# A minibinder interface with a bacterial MaoC family dehydratase

The target was a bacterial MaoC family dehydratase, possibly a single domain of a larger protein. The site combined an exposed β-strand edge with a neighbouring, largely hydrophobic helical surface. All structures and binding effects described here were computed, not observed in experiments.

Target sequence: MKSKKTFGVNLDKIQIGMQESYSCIITEEQVVKFAELSGDKNPIHLDEQYASKSRYKKRLAHGLFCASFFSAMFGTKLPGEGCVYANQKLYFKRPIYIGDMVEASIEVLKIDYAKKKVIFKTICRVKNKIAIDGEAEIFIP

Starting sequence of the 64-residue binder: GEFDYDPDDDNSYFGKVDLDAKDPDSAKVLALMAAGSAFVLLKNGKITKEDMDEIFAEVAALMS

A model of the two together, with the target as the first chain:
């Protein structure tokens, strides 16, 4: 029996319109840990009294933390292990609060077979409204 | 200008980020997003806590 190491996703298995999604309730623990990791300790994320005096009235999740759900899907579901994050555009349209249920989704919009690149629509929704919009470019070696 | 936020307008936004992996600062932010995903992967049983701690340590070193 020959052992062969499998390298990454096969571009030929990817089709326009393929989708994946992930849903998660944003917790205080996640936000505190992401603040530590990123160094973004803005009190709008961490201090309830400070946030209550802001225009948002409650602590916000970091937009980048919520966008990280796209990275999880790229690396484990579609395209899968071995892909390379080349570009990401994000538009933060609505605040996301601690306690919100976030639905993150990715959808294949375009495939450039010559350059081995896949363009994804990337969206986070809360209560069926878009909170984060964007596009990602994923390279498949 | 392009941060003209209106919560009733689906075309408005209050923040924009454009990350290109060839730019070193963007690459650090993309790495940070990958580390943030570790919480999802741990919860779904795809990695261990030790794996997550290693990812965080690598990203923290990059961000320093």

In the starting model, binder residues 14–21 paired through their backbone with the target stretch from A86 to F92. The binder's first helix lay across target F34, L37, L64, F65 and S68, and its second helix reached target K33 and L37. Each mutant was made from, and compared with, the best design up to that point, called the reference. Mutations always refer to the binder.

## The strand tip and the helical face

The F14→L + M33→T mutant, set against the starting reference, was a weaker predicted binder. Binder L14 kept its backbone pairing with target F92 but lost contact with K93. Binder M33 had spanned target L64, A67, S68 and Y85, whereas the short, polar threonine reached only S68. Either loss of coverage could have been responsible.

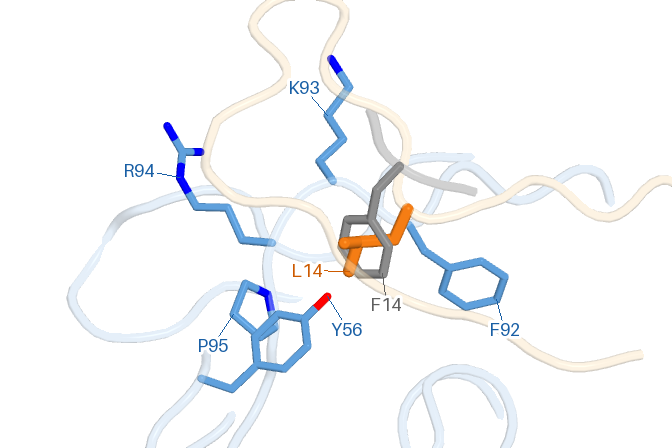
F14→L beside target F92, K93, R94 and P95, with the old side chain gray, the new one orange and target residues blue. Here and below, any dashes link polar atoms that lie close in one sampled model; only those that persist from model to model count as bonds in the text.

Against the reference, A35→V was predicted to make a better binder. Alanine had only grazed target L37, while valine rested against both F34 and L37, probably filling a hydrophobic gap. Nearby, binder G36 and S37 gained hydrogen bonds to target S68, and S37 another to target S71. This mutant became the reference.

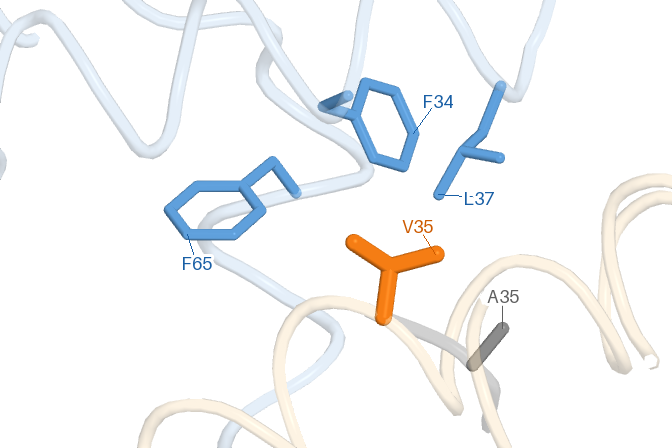
A35→V with target F34, L37 and F65.

Once F56→Y was made, the modelled interaction was undermined. Both rings lay against target K33 and L37, but binder S37 lost its hydrogen bond to the target S68 backbone. The added hydroxyl found no partner and may have been costly to bury, though the local contacts did not explain the decline.

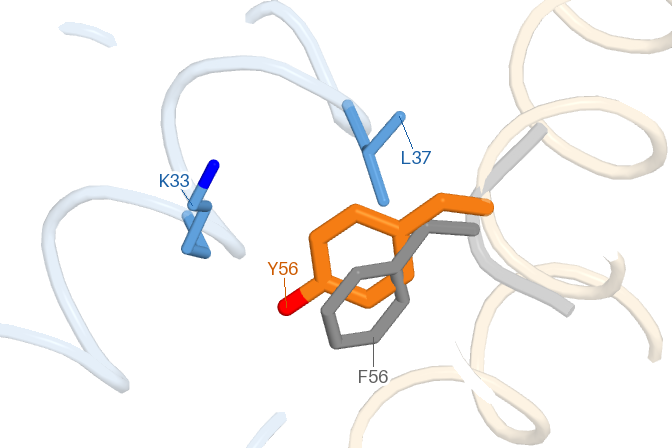
F56→Y with target K33 and L37.

With N44→Q + V59→A, the binder was predicted to hold the target less firmly. Glutamine, like asparagine, only brushed target Y22, and alanine gave up the light contact of binder V59 with target L37. Such small changes offered no firm explanation.

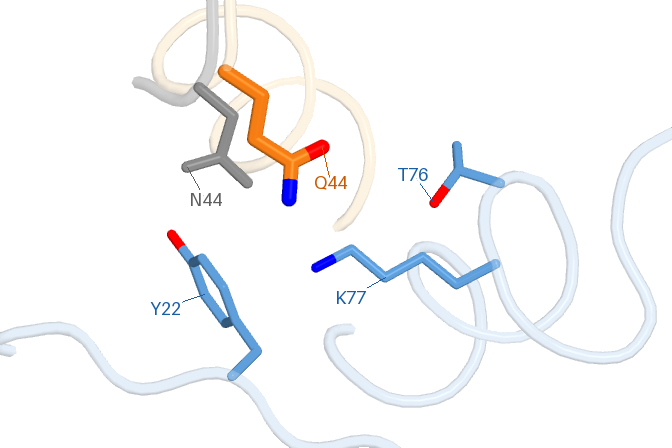
N44→Q with target Y22, T76 and K77.

V35→S + G36→L was expected to make the binder stick less tightly. Serine abandoned the valine's hydrophobic contacts with target F34 and L37. Leucine reached target F34, F65 and S68, but the hydrogen bonds from binder positions 36 and 37 disappeared. A bulky side chain may have kept the helix from approaching closely.

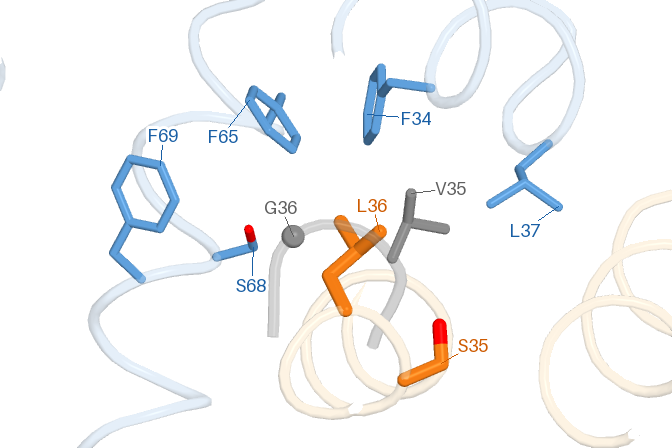
V35→S + G36→L with target F34, L37, F65, S68 and F69.

F14→Q + F56→I was a large predicted regression from the reference. Binder F14 had covered target F92 through P95 and paired with the F92 backbone, whereas glutamine scarcely met F92. Isoleucine at 56 made no lasting contact, and binder F39 also lost target K33. Removing aromatic contacts from two separate regions plausibly accounted for the size of the drop.

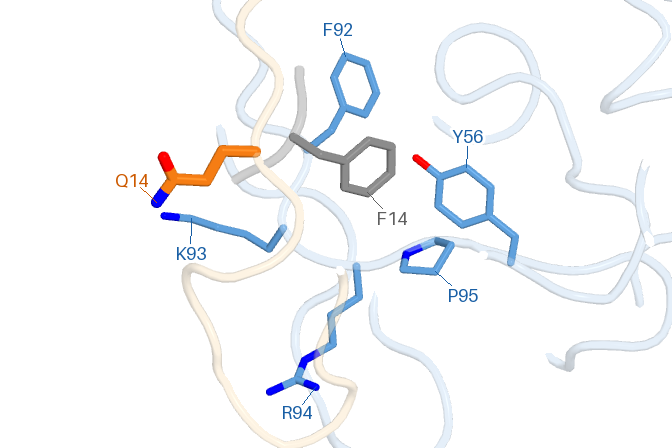
F14→Q with target Y56, F92, K93, R94 and P95.

The F39→Y + F56→L mutant was a weaker binder than the reference in the prediction. Binder Y39 retained target Q30 and K33 but lost F65, and binder L56 retained target L37 but lost K33. Phenylalanine seemed to fit this patch better, although the two effects could not be separated.

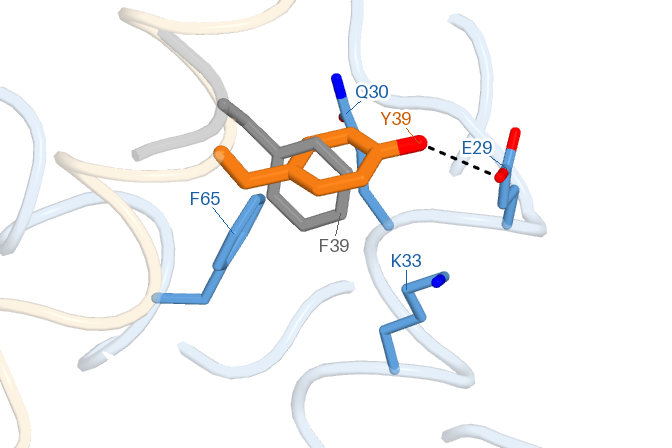
F39→Y with target E29, Q30, K33 and F65.

## The paired strand and its flanks

A21→Y + K43→E was predicted to leave the binder better than the reference. Tyrosine kept the backbone pairing with target A86 and extended its contacts to Y85 and N87. Lysine had only skimmed target Y22 and C24, whereas glutamate formed a hydrogen bond with Y22. Binder V35 also gained target F65, although binder S37 lost its hydrogen bonds. Either mutation could have supplied the gain, and both entered the reference.

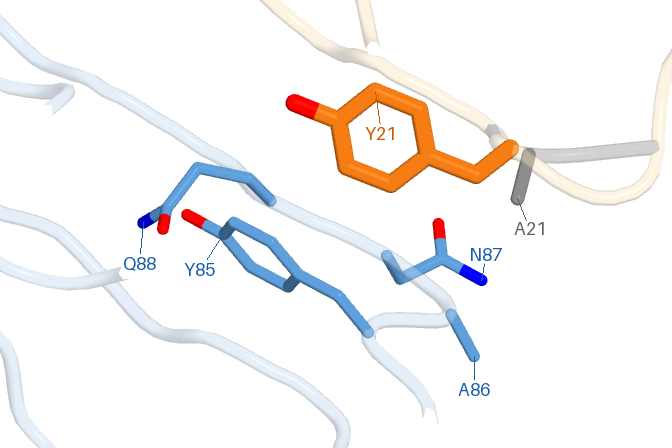
A21→Y with target Y85, A86, N87 and Q88.

After Y13→E + Y21→S, the computed interaction was weakened. Binder residue 13 still touched target Y91, though now with a charged side chain in place of a ring. Serine at 21 added a hydrogen bond to the target A86 backbone but relinquished Y85 and N87. The new bond apparently did not make up for the lost aromatic surface.

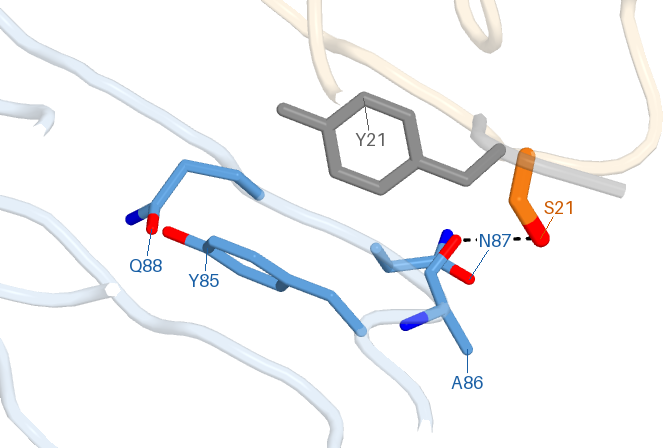
Y21→S with target Y85, A86, N87 and Q88.

With V17→S + V40→A, the binder was predicted to hold the target about as firmly as the reference, which was retained. Serine preserved the backbone pairing with target L90 while losing F92. Alanine kept target Y22 but no longer reached F69 or A72. These side-chain contacts appeared dispensable in this background.

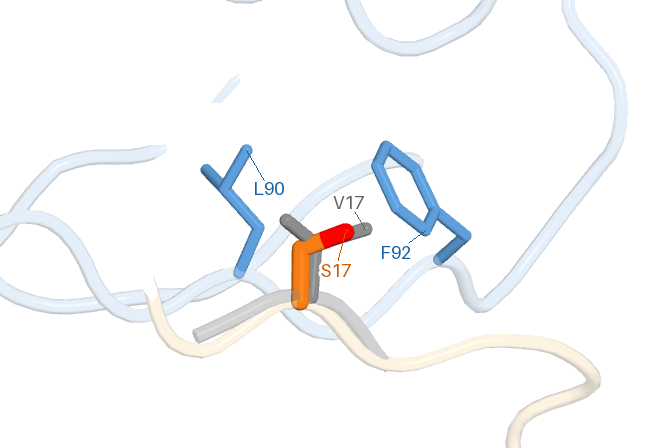
V17→S with target L90 and F92.

L32→A alone was expected to loosen the binder's grip. Alanine still touched target F34 and S38, but binder V35 lost target F65 and binder G36 lost its hydrogen bond to target S68. Despite a few gains elsewhere, this suggested that the bulk of leucine helped seat the helix.

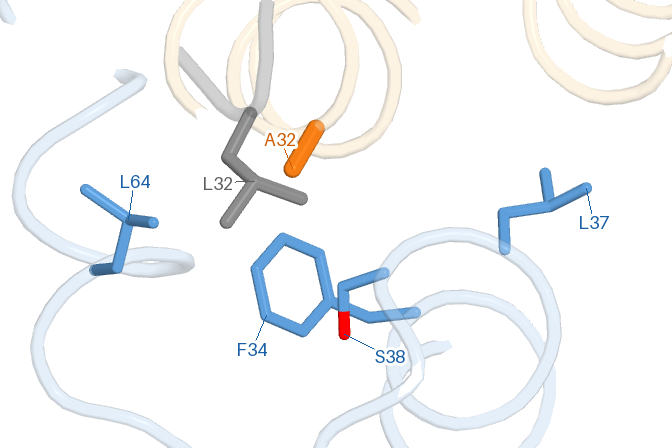
L32→A with target F34, L37, S38 and L64.

G1→D + L19→N was a predicted step back from the reference. Aspartate formed a salt bridge with target R55, where glycine had made no lasting contact. Asparagine kept the pairing with target Q88 and added a backbone hydrogen bond to N87, but lost the leucine's side-chain contact with Q88. Position 19 may have needed a nonpolar group more than the interface needed extra polar bonds.

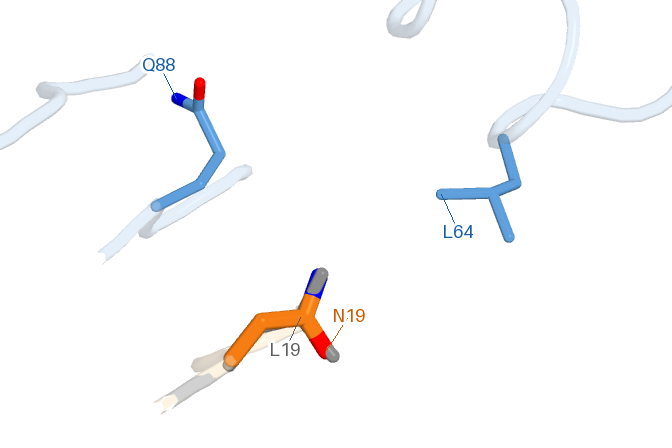
L19→N with target L64 and Q88.

## The first helix and the adjoining strand

The G36→L + V59→A mutant was a far weaker predicted binder than the reference. Leucine met target F34 and L37 at the expense of the glycine's hydrogen bond to target S68, and alanine lost target L37. The binder shifted on the target, and binder L32 and V35 both left target F34. Crowding at position 36 was a likely cause, although V59→A had also appeared in an earlier weaker mutant.

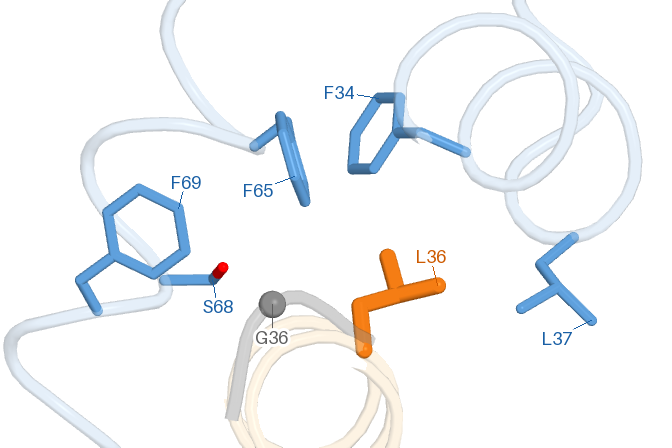
G36→L with target F34, L37, F65, S68 and F69.

V35→A + E43→K was predicted to leave the binder much poorer than the reference. Valine's contacts with target F34, L37 and F65 shrank to a glancing one with L37, and lysine could not replace the glutamate's hydrogen bond to target Y22. Binder G36 also lost its bond to target S68. The drop agreed with the earlier benefit of valine, but left the share of position 43 unresolved.

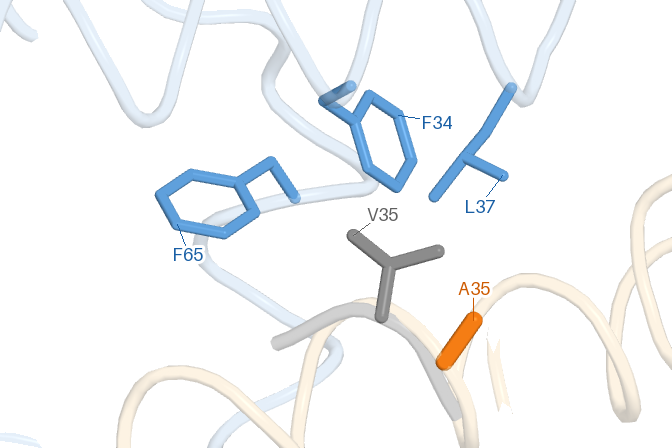
V35→A with target F34, L37 and F65.

Once L19→M was made, the modelled interaction remained about as strong as in the reference. Methionine kept the contacts with target Q88, reached Y85 and added a backbone hydrogen bond to N87. A flexible nonpolar side chain was thus tolerated, but its extra contacts brought no evident benefit, and it was not carried forward.

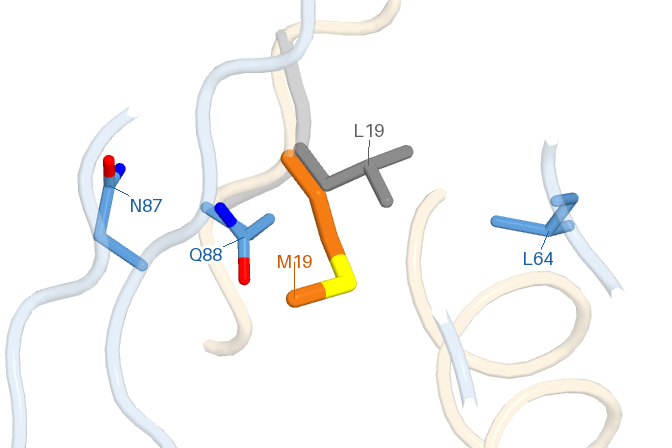
L19→M with target L64, N87 and Q88.

With G15→Y + G36→D, the binder was predicted to hold the target far less firmly. The glycines had made backbone hydrogen bonds to target F92 and S68, respectively. The mutant could not be placed reliably, so its contacts were unknown. Tyrosine might have obstructed strand pairing, or aspartate might have forced a charge into a tight, mostly nonpolar space.

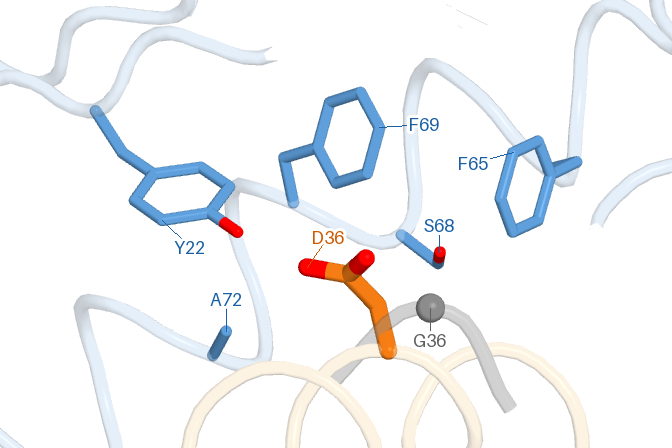
G36→D with target Y22, F65, S68, F69 and A72.

## The surface around target Y85

L19→F + V40→A was expected to make the binder stick more tightly. Phenylalanine lay against target Y85 and Q88 and added a backbone hydrogen bond to N87, which binder D20 also engaged. Binder Y21 lost target Y85, and alanine at 40 again kept only target Y22. Methionine had made similar contacts without benefit, so the rigid ring may have fitted better, but a contribution from V40→A was not excluded. Both mutations entered the reference.

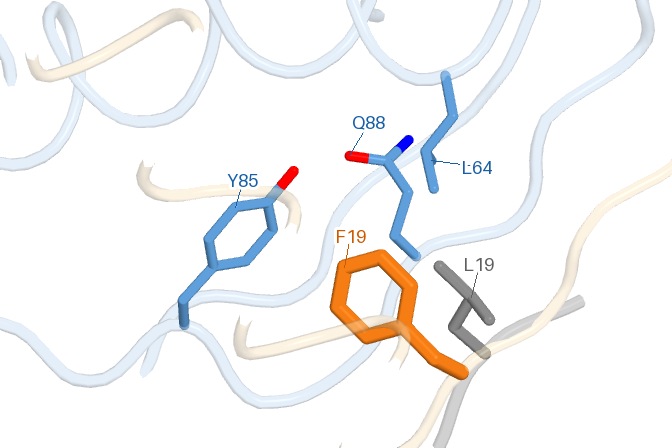
L19→F with target L64, Y85 and Q88.

K16→Y + D20→S gave essentially no predicted change from the reference and was not adopted. Tyrosine added target K89 to the lysine's contact with target Y91. Serine exchanged a hydrogen bond to target N87 for one to the A86 backbone. These positions seemed permissive, unless opposing effects cancelled.

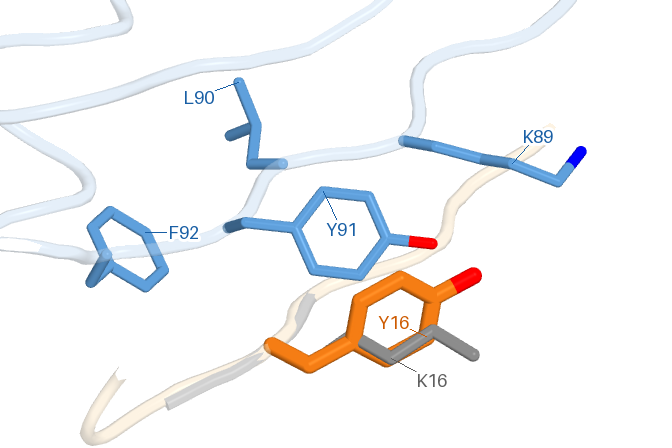
K16→Y with target K89, L90, Y91 and F92.

The L30→F mutant, set against the reference, was a stronger predicted binder. Leucine had made only marginal contact with target Y85, whereas phenylalanine settled against it. Binder F19 lost its contacts with target Y85 and N87, which suggested that Y85 was more profitably covered from the helix. The mutation was kept.

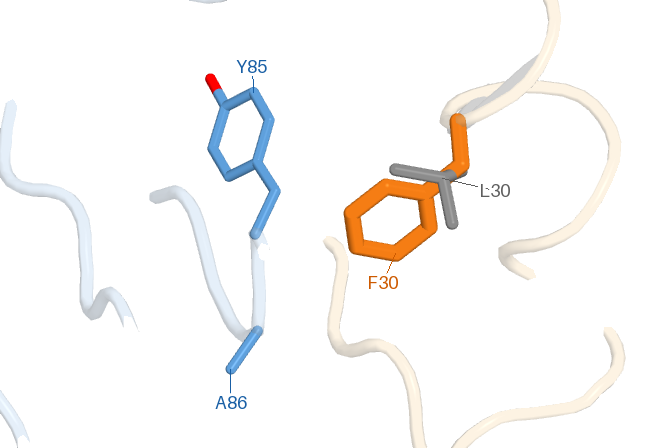
L30→F with target Y85 and A86.

## The interface as a whole

The best design carried L19→F + A21→Y + L30→F + A35→V + V40→A + K43→E. It was predicted to bind far better than the starting design, and its interface was modelled with confidence.

Final sequence: GEFDYDPDDDNSYFGKVDFDYKDPDSAKVFALMAVGSAFALLENGKITKEDMDEIFAEVAALMS

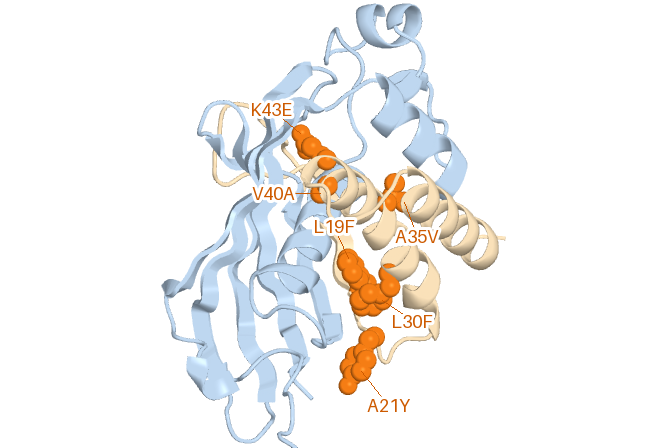
The whole final complex, with the target pale blue, the binder pale orange and side chains that differ from the start shown as orange spheres.

Along the target's strand edge, the predictions favored continuous backbone pairing from A86 to F92, supported by large, mostly aromatic side chains. These were binder F14 against target F92 through P95, F19 against Q88 and Y21 beside A86, although the evidence for each ring came from double mutants. Binder positions 16, 17 and 20 appeared more tolerant.

On the helical face, the predictions favored nonpolar side chains sized to the space available. Single mutations supported binder V35 against target F34, L37 and F65, binder L32 beside it, binder F30 against target Y85, and phenylalanine over tyrosine at binder position 56. Paired mutations were consistent with keeping binder M33, F39 and V59, and with a glutamate at 43 to accept a hydrogen bond from target Y22. Alanine sufficed at binder position 40.

The predictions argued against bulk or charge at binder position 36, where every replacement of glycine occurred in a weaker mutant, and less certainly against enlarging binder G15. They also disfavored shrinking the hydrophobic core of the interface or trading its nonpolar contacts for added hydrogen bonds and peripheral salt bridges.